The target is a universal stress family protein from Nitrososphaeria.

Target sequence: MDFKNIMVAFDSSSYSYRAFDAALDVAEAKSKITVTTVLTGIYQPSIGFSMKYNKEELAKYTKVIRKTVSKLESLAKKKNISVTLKILQNPSVSTAIVKHVHSSKYDLLVIGSHGRTGLNKMILGSIANSVIQKVKCPVMVVK

Starting binder sequence: EDDDPDGGMTFDPDELKSPEAPARYIKKFINQMRDVLDDAKGASPEDRQGHINRILKLTDGFVDFLKKALKLSDKQAQGIKDYILKQVLN

Here is the predicted structure of the unmutated complex.
């Protein structure tokens, strides 16, 4: 089975790093991996209301995420696999992922079994469980 | 807005000009907070509390926006907050 357009849900946890490694293992040369991070912060401008970060906070987080992803890009380049970063902003992580997958043409979603806050390693994290039930593309869950 | 695939809510005061817009935006906000709470389904007590705390913080921000945009009293703003949290947290 050939996976050429892969999404990896990434939150800098050990689970999400292993998810990226698994995506590299199943990807073919010339494939694309989109590393996707969801930001769930609050932004309150002087006019209006937004559940997105303000420009200053977004730039700060984007810089940190970009630095991490550049290391992943370097690893993938050795296998002739391209990596891009996609940043989503939504108060619900699973809603962000599901909406993004359904508006895109991914042939595989790779997600860690838990995220940053997963404390019980014997139970699938709530985000991964919700994503599995809702997305229409193949899903690989990595422990 | 709702068609944005990465899906953050943004509310503009100009969008509150019609009489029915406040109720519509409150309903939309409640639905998004229910999505956040659904993310906590099956989570550990600690993870669930984290999602609840985030709902509380987001609700405070949204109610503060409504208070400013609609020139509400403290009592009116608190009433809306209580209503939202009841609808989300049951």

All structures and binding effects described here are predicted by computation, not measured in a laboratory.

## Trial 1: Asp6

What happens when binder Asp6, in the N-terminal loop, is changed to Asn?

Predicted binding is weaker, so the starting design remains the parent, the best design so far. Asp6 rests against target Leu88, whereas the variant cannot be placed reliably on the target. Asn keeps the shape and removes the charge, but the Leu88 contact does not explain why that should matter.

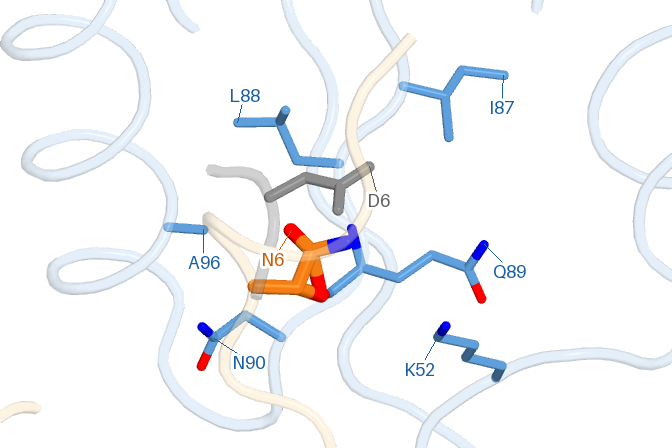
Asp6 to Asn, with the old side chain gray, the new one orange, and target residues including Lys52, Leu88 and Asn90 blue. In every panel, a dashed line is a polar contact in that particular model; the description keeps to bonds found in a majority of the models.

## Trial 2: Asp39

How does Asp39 to Ala, in the binder's second helix, affect the interface?

The modelled interface deteriorates sharply, and the parent is kept. Asp39 hydrogen-bonds to target Ser92, Ser94 and the backbone of Val93, lies against Ser92 and Ile127, and bonds through its own backbone to Ser126. The variant has no dependable binding arrangement, probably because a methyl group cannot replace a carboxylate that accepts hydrogen bonds from closely grouped donors.

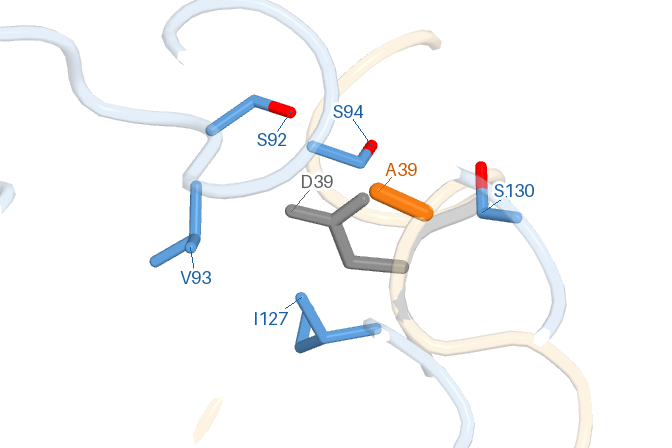
Asp39 to Ala, overlaid on the parent's pose, with target Ser92, Val93, Ser94 and Ile127.

## Trial 3: Asp35 and Phe65

What follows from pairing Asp35 to Leu, in binder helix 2, with Phe65 to Arg, in helix 3?

The pair is predicted to be very harmful and is dropped. In the parent, Asp35 hydrogen-bonds to target Thr95, and Phe65 covers target Gly48 and Phe49. No convincing complex emerges for the variant. Leu cannot make that hydrogen bond, and Arg brings charge to a nonpolar contact, so either or both could be responsible.

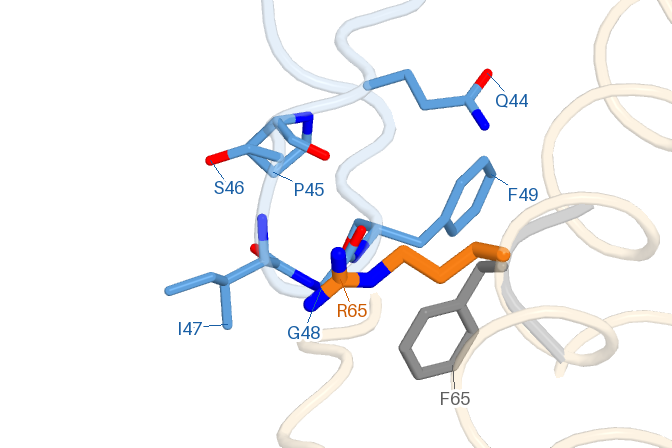
Phe65 to Arg, overlaid on the parent's pose, with target residues Gln44 through Phe49.

## Trial 4: Asp6 and Met9

How does the binder fare with Asp6 to Ile and Met9 to Leu in its N-terminal loop?

Predicted binding is about the same, and the parent stays. Ile6 lacks the old contact with target Leu88. Leu9 keeps the backbone hydrogen bond and packing with target Met51 and also reaches Lys52 and Pro91. Meanwhile, binder Gly7 and Gly8 lose their backbone hydrogen bonds to target Asn90 and Gln89, respectively. The gains and losses may offset each other.

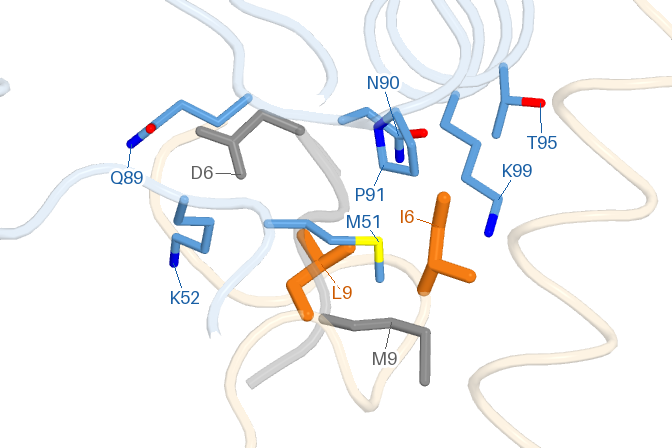
Met9 to Leu and Asp6 to Ile, with target residues including Met51, Lys52, Gln89 and Pro91.

## Trial 5: Met9

What is the effect of Met9 to Trp in the same binder loop?

The substitution is predicted to be harmless but offers no advantage, so it is not kept. Trp9 preserves the backbone hydrogen bond and packing with target Met51, adding contact with Phe49. The position seems to accept hydrophobic side chains of quite different sizes, perhaps because its hydrogen bond comes from the main chain.

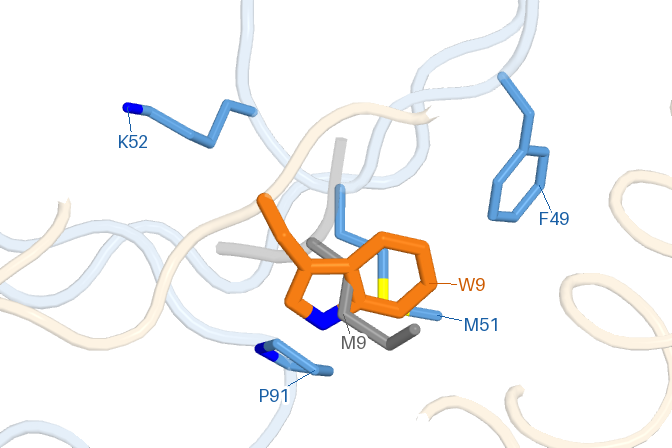
Met9 to Trp, with target Phe49, Met51, Lys52 and Pro91.

## Trial 6: Gly7 and Val36

What do Gly7 to Ser, in the binder's loop, and Val36 to Asn, in helix 2, do together?

By the model, this variant is far less likely to bind, and it is set aside. The parent's Gly7 backbone bonds to target Asn90, while Val36 sits against target Pro91 and Ser92. The variant's position on the target is uncertain. Ser may restrict the loop's shape, and polar Asn may suit the proline ring poorly, but the trial cannot separate these effects.

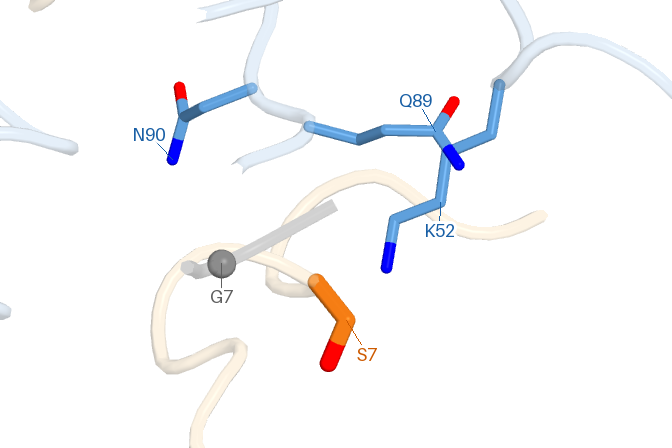
Gly7 to Ser, with target Lys52, Gln89 and Asn90.

## Trial 7: Phe65

How does Phe65 to Leu, in binder helix 3, compare with the parent?

It is computed to be neutral, and Phe65 stays. Leu covers the same target residues, Gly48 and Phe49, although binder Thr10 loses its hydrogen bond to target Ser50. A nonpolar side chain appears sufficient here, even without an aromatic ring.

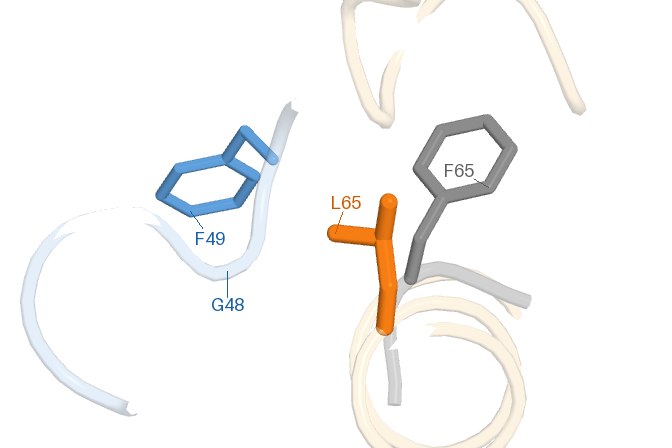
Phe65 to Leu, with target Gly48 and Phe49.

## Trial 8: Asp12

What comes of Asp12 to Thr, just before the binder's first helix?

Predicted binding is stronger, and this variant becomes the parent. Neither Asp nor Thr touches the target consistently, and the backbone bonds from binder Gly7 and Gly8 to target Asn90 and Gln89 disappear. The contacts therefore do not explain the gain, which might reflect altered charge or loop shape.

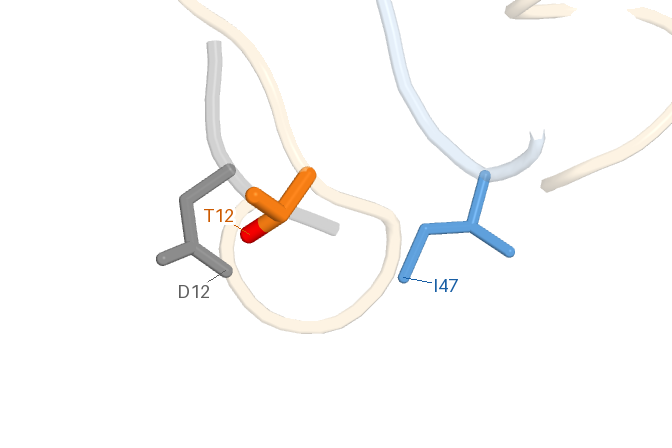
Asp12 to Thr, with target Ile47.

## Trial 9: Thr10

What does Thr10 to Ser, which removes a methyl group from the binder's loop, do?

The modelled interface is about as good as before, so Thr10 is retained. Ser still touches target Ser50 but no longer hydrogen-bonds to it. Elsewhere, binder Gln32 gains contact with target Pro91 and binder Met33 with target Met51, while binder Leu58 leaves target Ile42. These shifts may roughly balance.

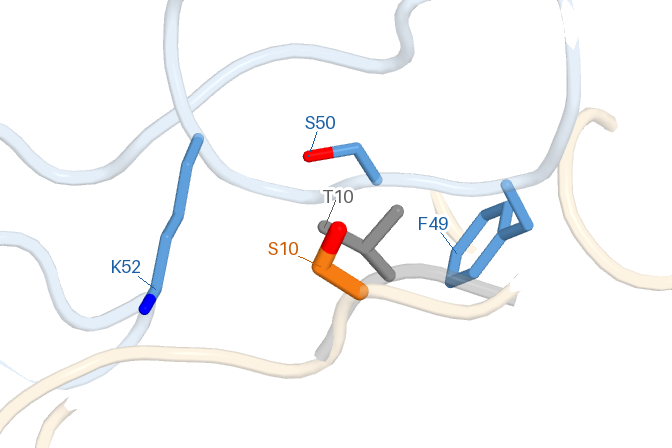
Thr10 to Ser, with target Phe49, Ser50 and Lys52.

## Trial 10: Phe11

How does the design respond to Phe11 to Ile in the binder's loop?

The modelled interface improves, and Ile11 joins Thr12 in the new parent. Like Phe, Ile lies against target Phe49 and pairs with its backbone. Binder Gly8 regains its backbone bond to target Gln89, and binder Gln32 and Met33 pick up target Pro91 and Met51, respectively. Beta-branched residues favor extended backbones, so Ile may help align the loop with the target.

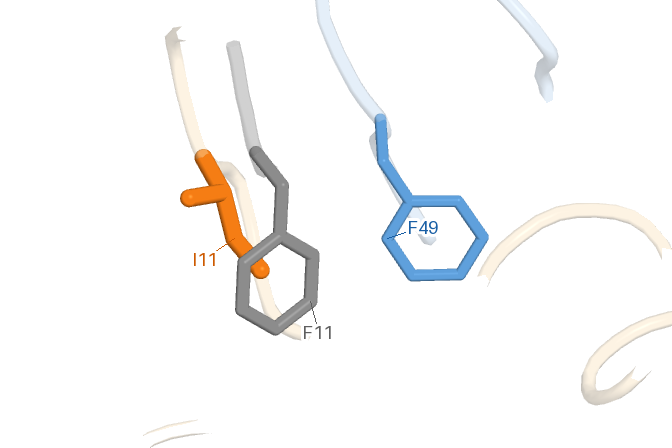
Phe11 to Ile, with target Phe49.

## Trial 11: Ala40

What is the result of Ala40 to Glu in binder helix 2?

The substitution is computed to be unfavorable and is dropped. Both Ala and Glu only graze target Ser126, so the contacts offer no clear cause. The longer, charged side chain finds no new partner.

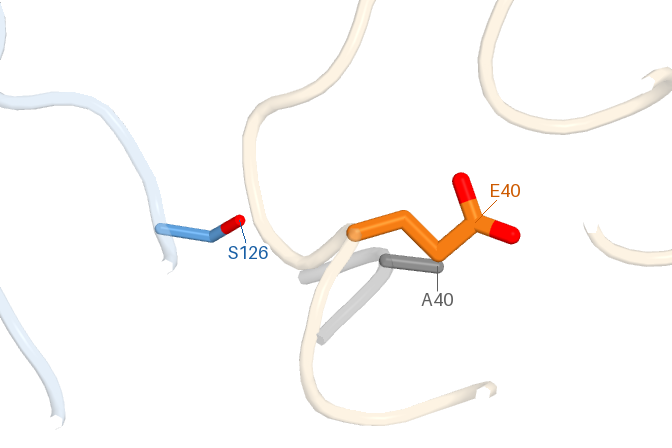
Ala40 to Glu, with target Ser126.

## Trial 12: Ala40 again

What about a nonpolar substitution at that binder position, Ala40 to Leu?

Predicted binding is again weaker than the parent's, and Ala40 stays. Leu also just brushes target Ser126. Binder Asp4 gains a salt bridge with target Lys52, while binder Gln32 loses target Pro91. Since both charged and nonpolar replacements do worse, small size may be what suits this position.

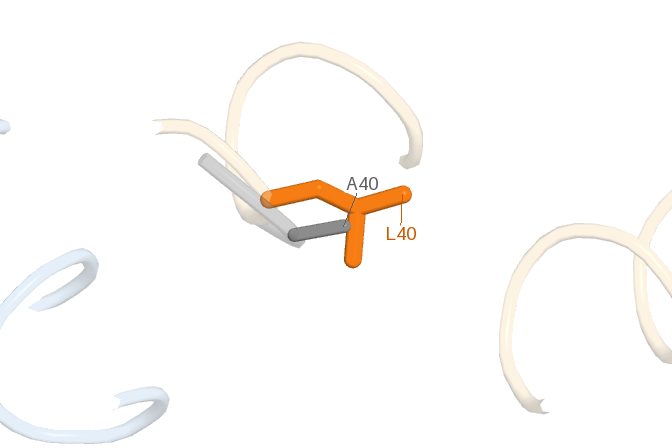
Ala40 to Leu, with no target residue near enough to be drawn.

## Trial 13: Asp39 again

How does a polar substitution, Asp39 to Gln, fare in binder helix 2?

It is predicted to be very harmful, and the parent stands. The variant has no reliable docked position, whereas Asp39 hydrogen-bonds with target Ser92, Val93, Ser94 and Ser126. Gln can form hydrogen bonds too, but it is longer and uncharged. Together with the Ala result, this suggests that the site needs Asp's short reach, its charge, or both.

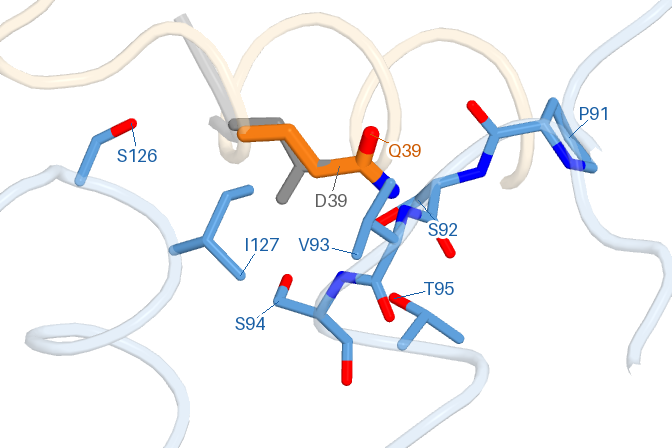
Asp39 to Gln, overlaid on the parent's pose, with target residues including Ser92, Val93, Ser94 and Ser126.

## Trial 14: Leu58

What happens with Leu58 to Phe in binder helix 3?

Predicted binding is essentially unchanged, so Leu58 remains. Phe maintains the contacts with target Ile42 and Met51 and extends to Pro91. This nonpolar patch seems to have room for a ring, but touching more of it brings no evident benefit.

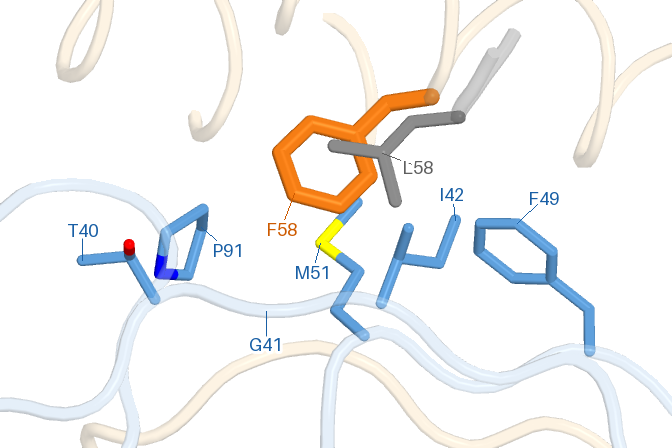
Leu58 to Phe, with target residues including Ile42, Met51 and Pro91.

## Trial 15: Asp47 and Arg54

What is the combined effect of Asp47 to Met and Arg54 to Met in binder helix 3?

The pair is computed to be neutral and is not carried forward. Met47 still touches target Thr117 but lacks Asp's hydrogen bond to it. Met54 exchanges Arg's hydrogen bond to the target Pro91 backbone for packing against Ile42. Binder Gln32 also loses target Pro91, and binder Asp35 loses a backbone bond to target Ser92. These interactions appear dispensable, or else the new packing compensates.

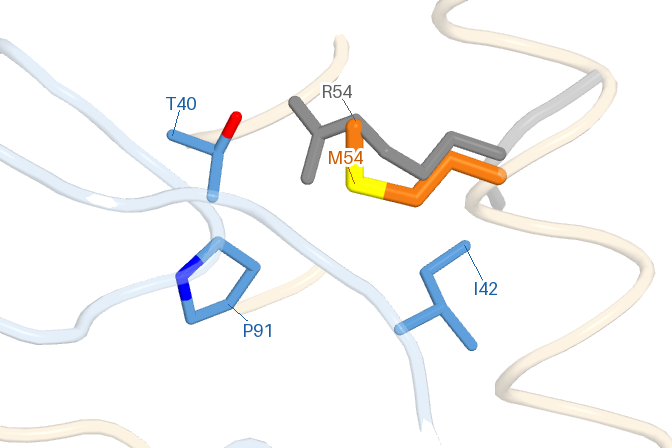
Arg54 to Met, with target Thr40, Ile42 and Pro91.

## Trial 16: Glu1 and Arg54

What follows from Glu1 to Ser, at the binder's N-terminus, together with Arg54 to Asp in helix 3?

The variant is more likely to bind, by the model, and becomes the parent. Residue 1 has no lasting target contact before or after. Asp54 gives up Arg's hydrogen bond to the target Pro91 backbone without finding another partner, and binder Leu58 shifts from target Ile42 to Tyr43. These contacts do not clearly explain the gain, and neither substitution can be credited alone.

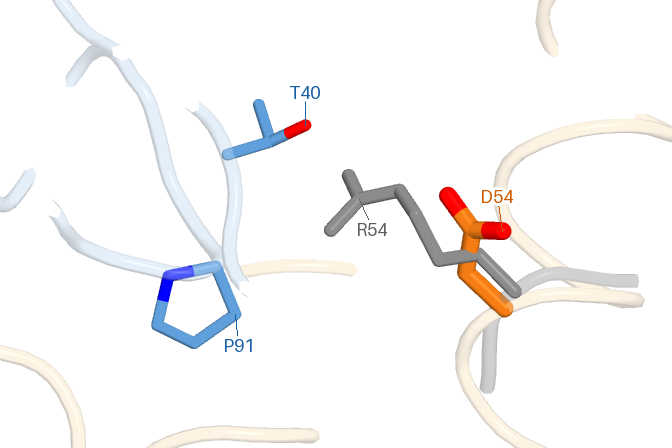
Arg54 to Asp, with target Thr40 and Pro91.

## Trial 17: Ile11

How does Ile11 to Val, in the binder's loop, affect the design?

It is predicted to be harmless but no better, and Ile11 stays. Val keeps the backbone pairing and packing with target Phe49. Binder Met9 gains target Phe49, binder Thr10 touches target Lys52 but loses its hydrogen bond to Ser50, and binder Leu58 returns from target Tyr43 to Ile42. The result fits the idea that beta-branching suits position 11.

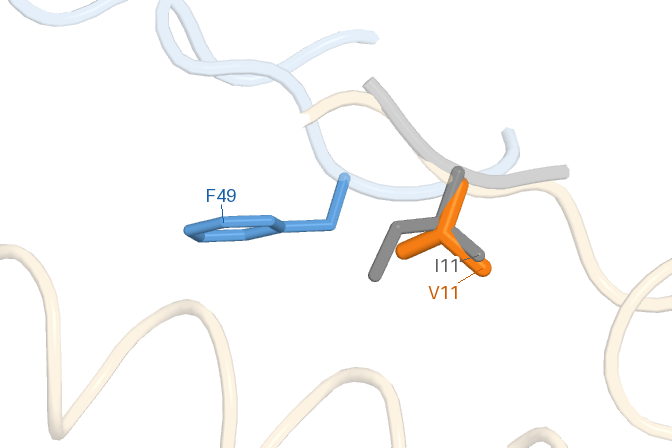
Ile11 to Val, with target Phe49.

## What this target wants

The best design is the variant from trial 16, carrying Glu1 to Ser, Phe11 to Ile, Asp12 to Thr and Arg54 to Asp. Its predicted binding is far stronger than the starting design's, and its interface is modelled with confidence.

Final binder sequence: SDDDPDGGMTITPDELKSPEAPARYIKKFINQMRDVLDDAKGASPEDRQGHINDILKLTDGFVDFLKKALKLSDKQAQGIKDYILKQVLN

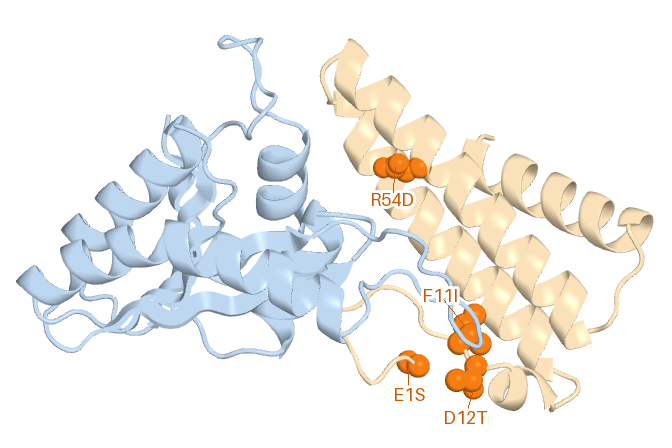
The final complex, with the target pale blue, the binder pale orange, and side chains that differ from the start as orange spheres.

The predictions favor Asp at binder position 39, hydrogen-bonded to target Ser92, Val93 and Ser94, with a small Ala beside it at 40. Along the same helix, Asp35 bonds to target Thr95 and Val36 lies against target Pro91 and Ser92.

They also favor a binder loop whose backbone at positions 8, 9 and 11 pairs with target Gln89, Met51 and Phe49, respectively. Position 9 accepts varied hydrophobic side chains, 11 does best with Ile or Val, and 12 prefers Thr to Asp. Nonpolar binder residues Phe29, Met33, Leu58, Phe62 and Phe65 cover the target surface around Tyr43, Phe49, Met51 and Pro91, with either Leu or Phe tolerated at 58 and 65. Position 54 needs no direct contact.

The predictions argue against Ala or Gln at binder position 39, Glu or Leu at 40, and Asn at 6. They also disfavor Leu35 with Arg65, and Ser7 with Asn36, though that evidence applies only to the pairs.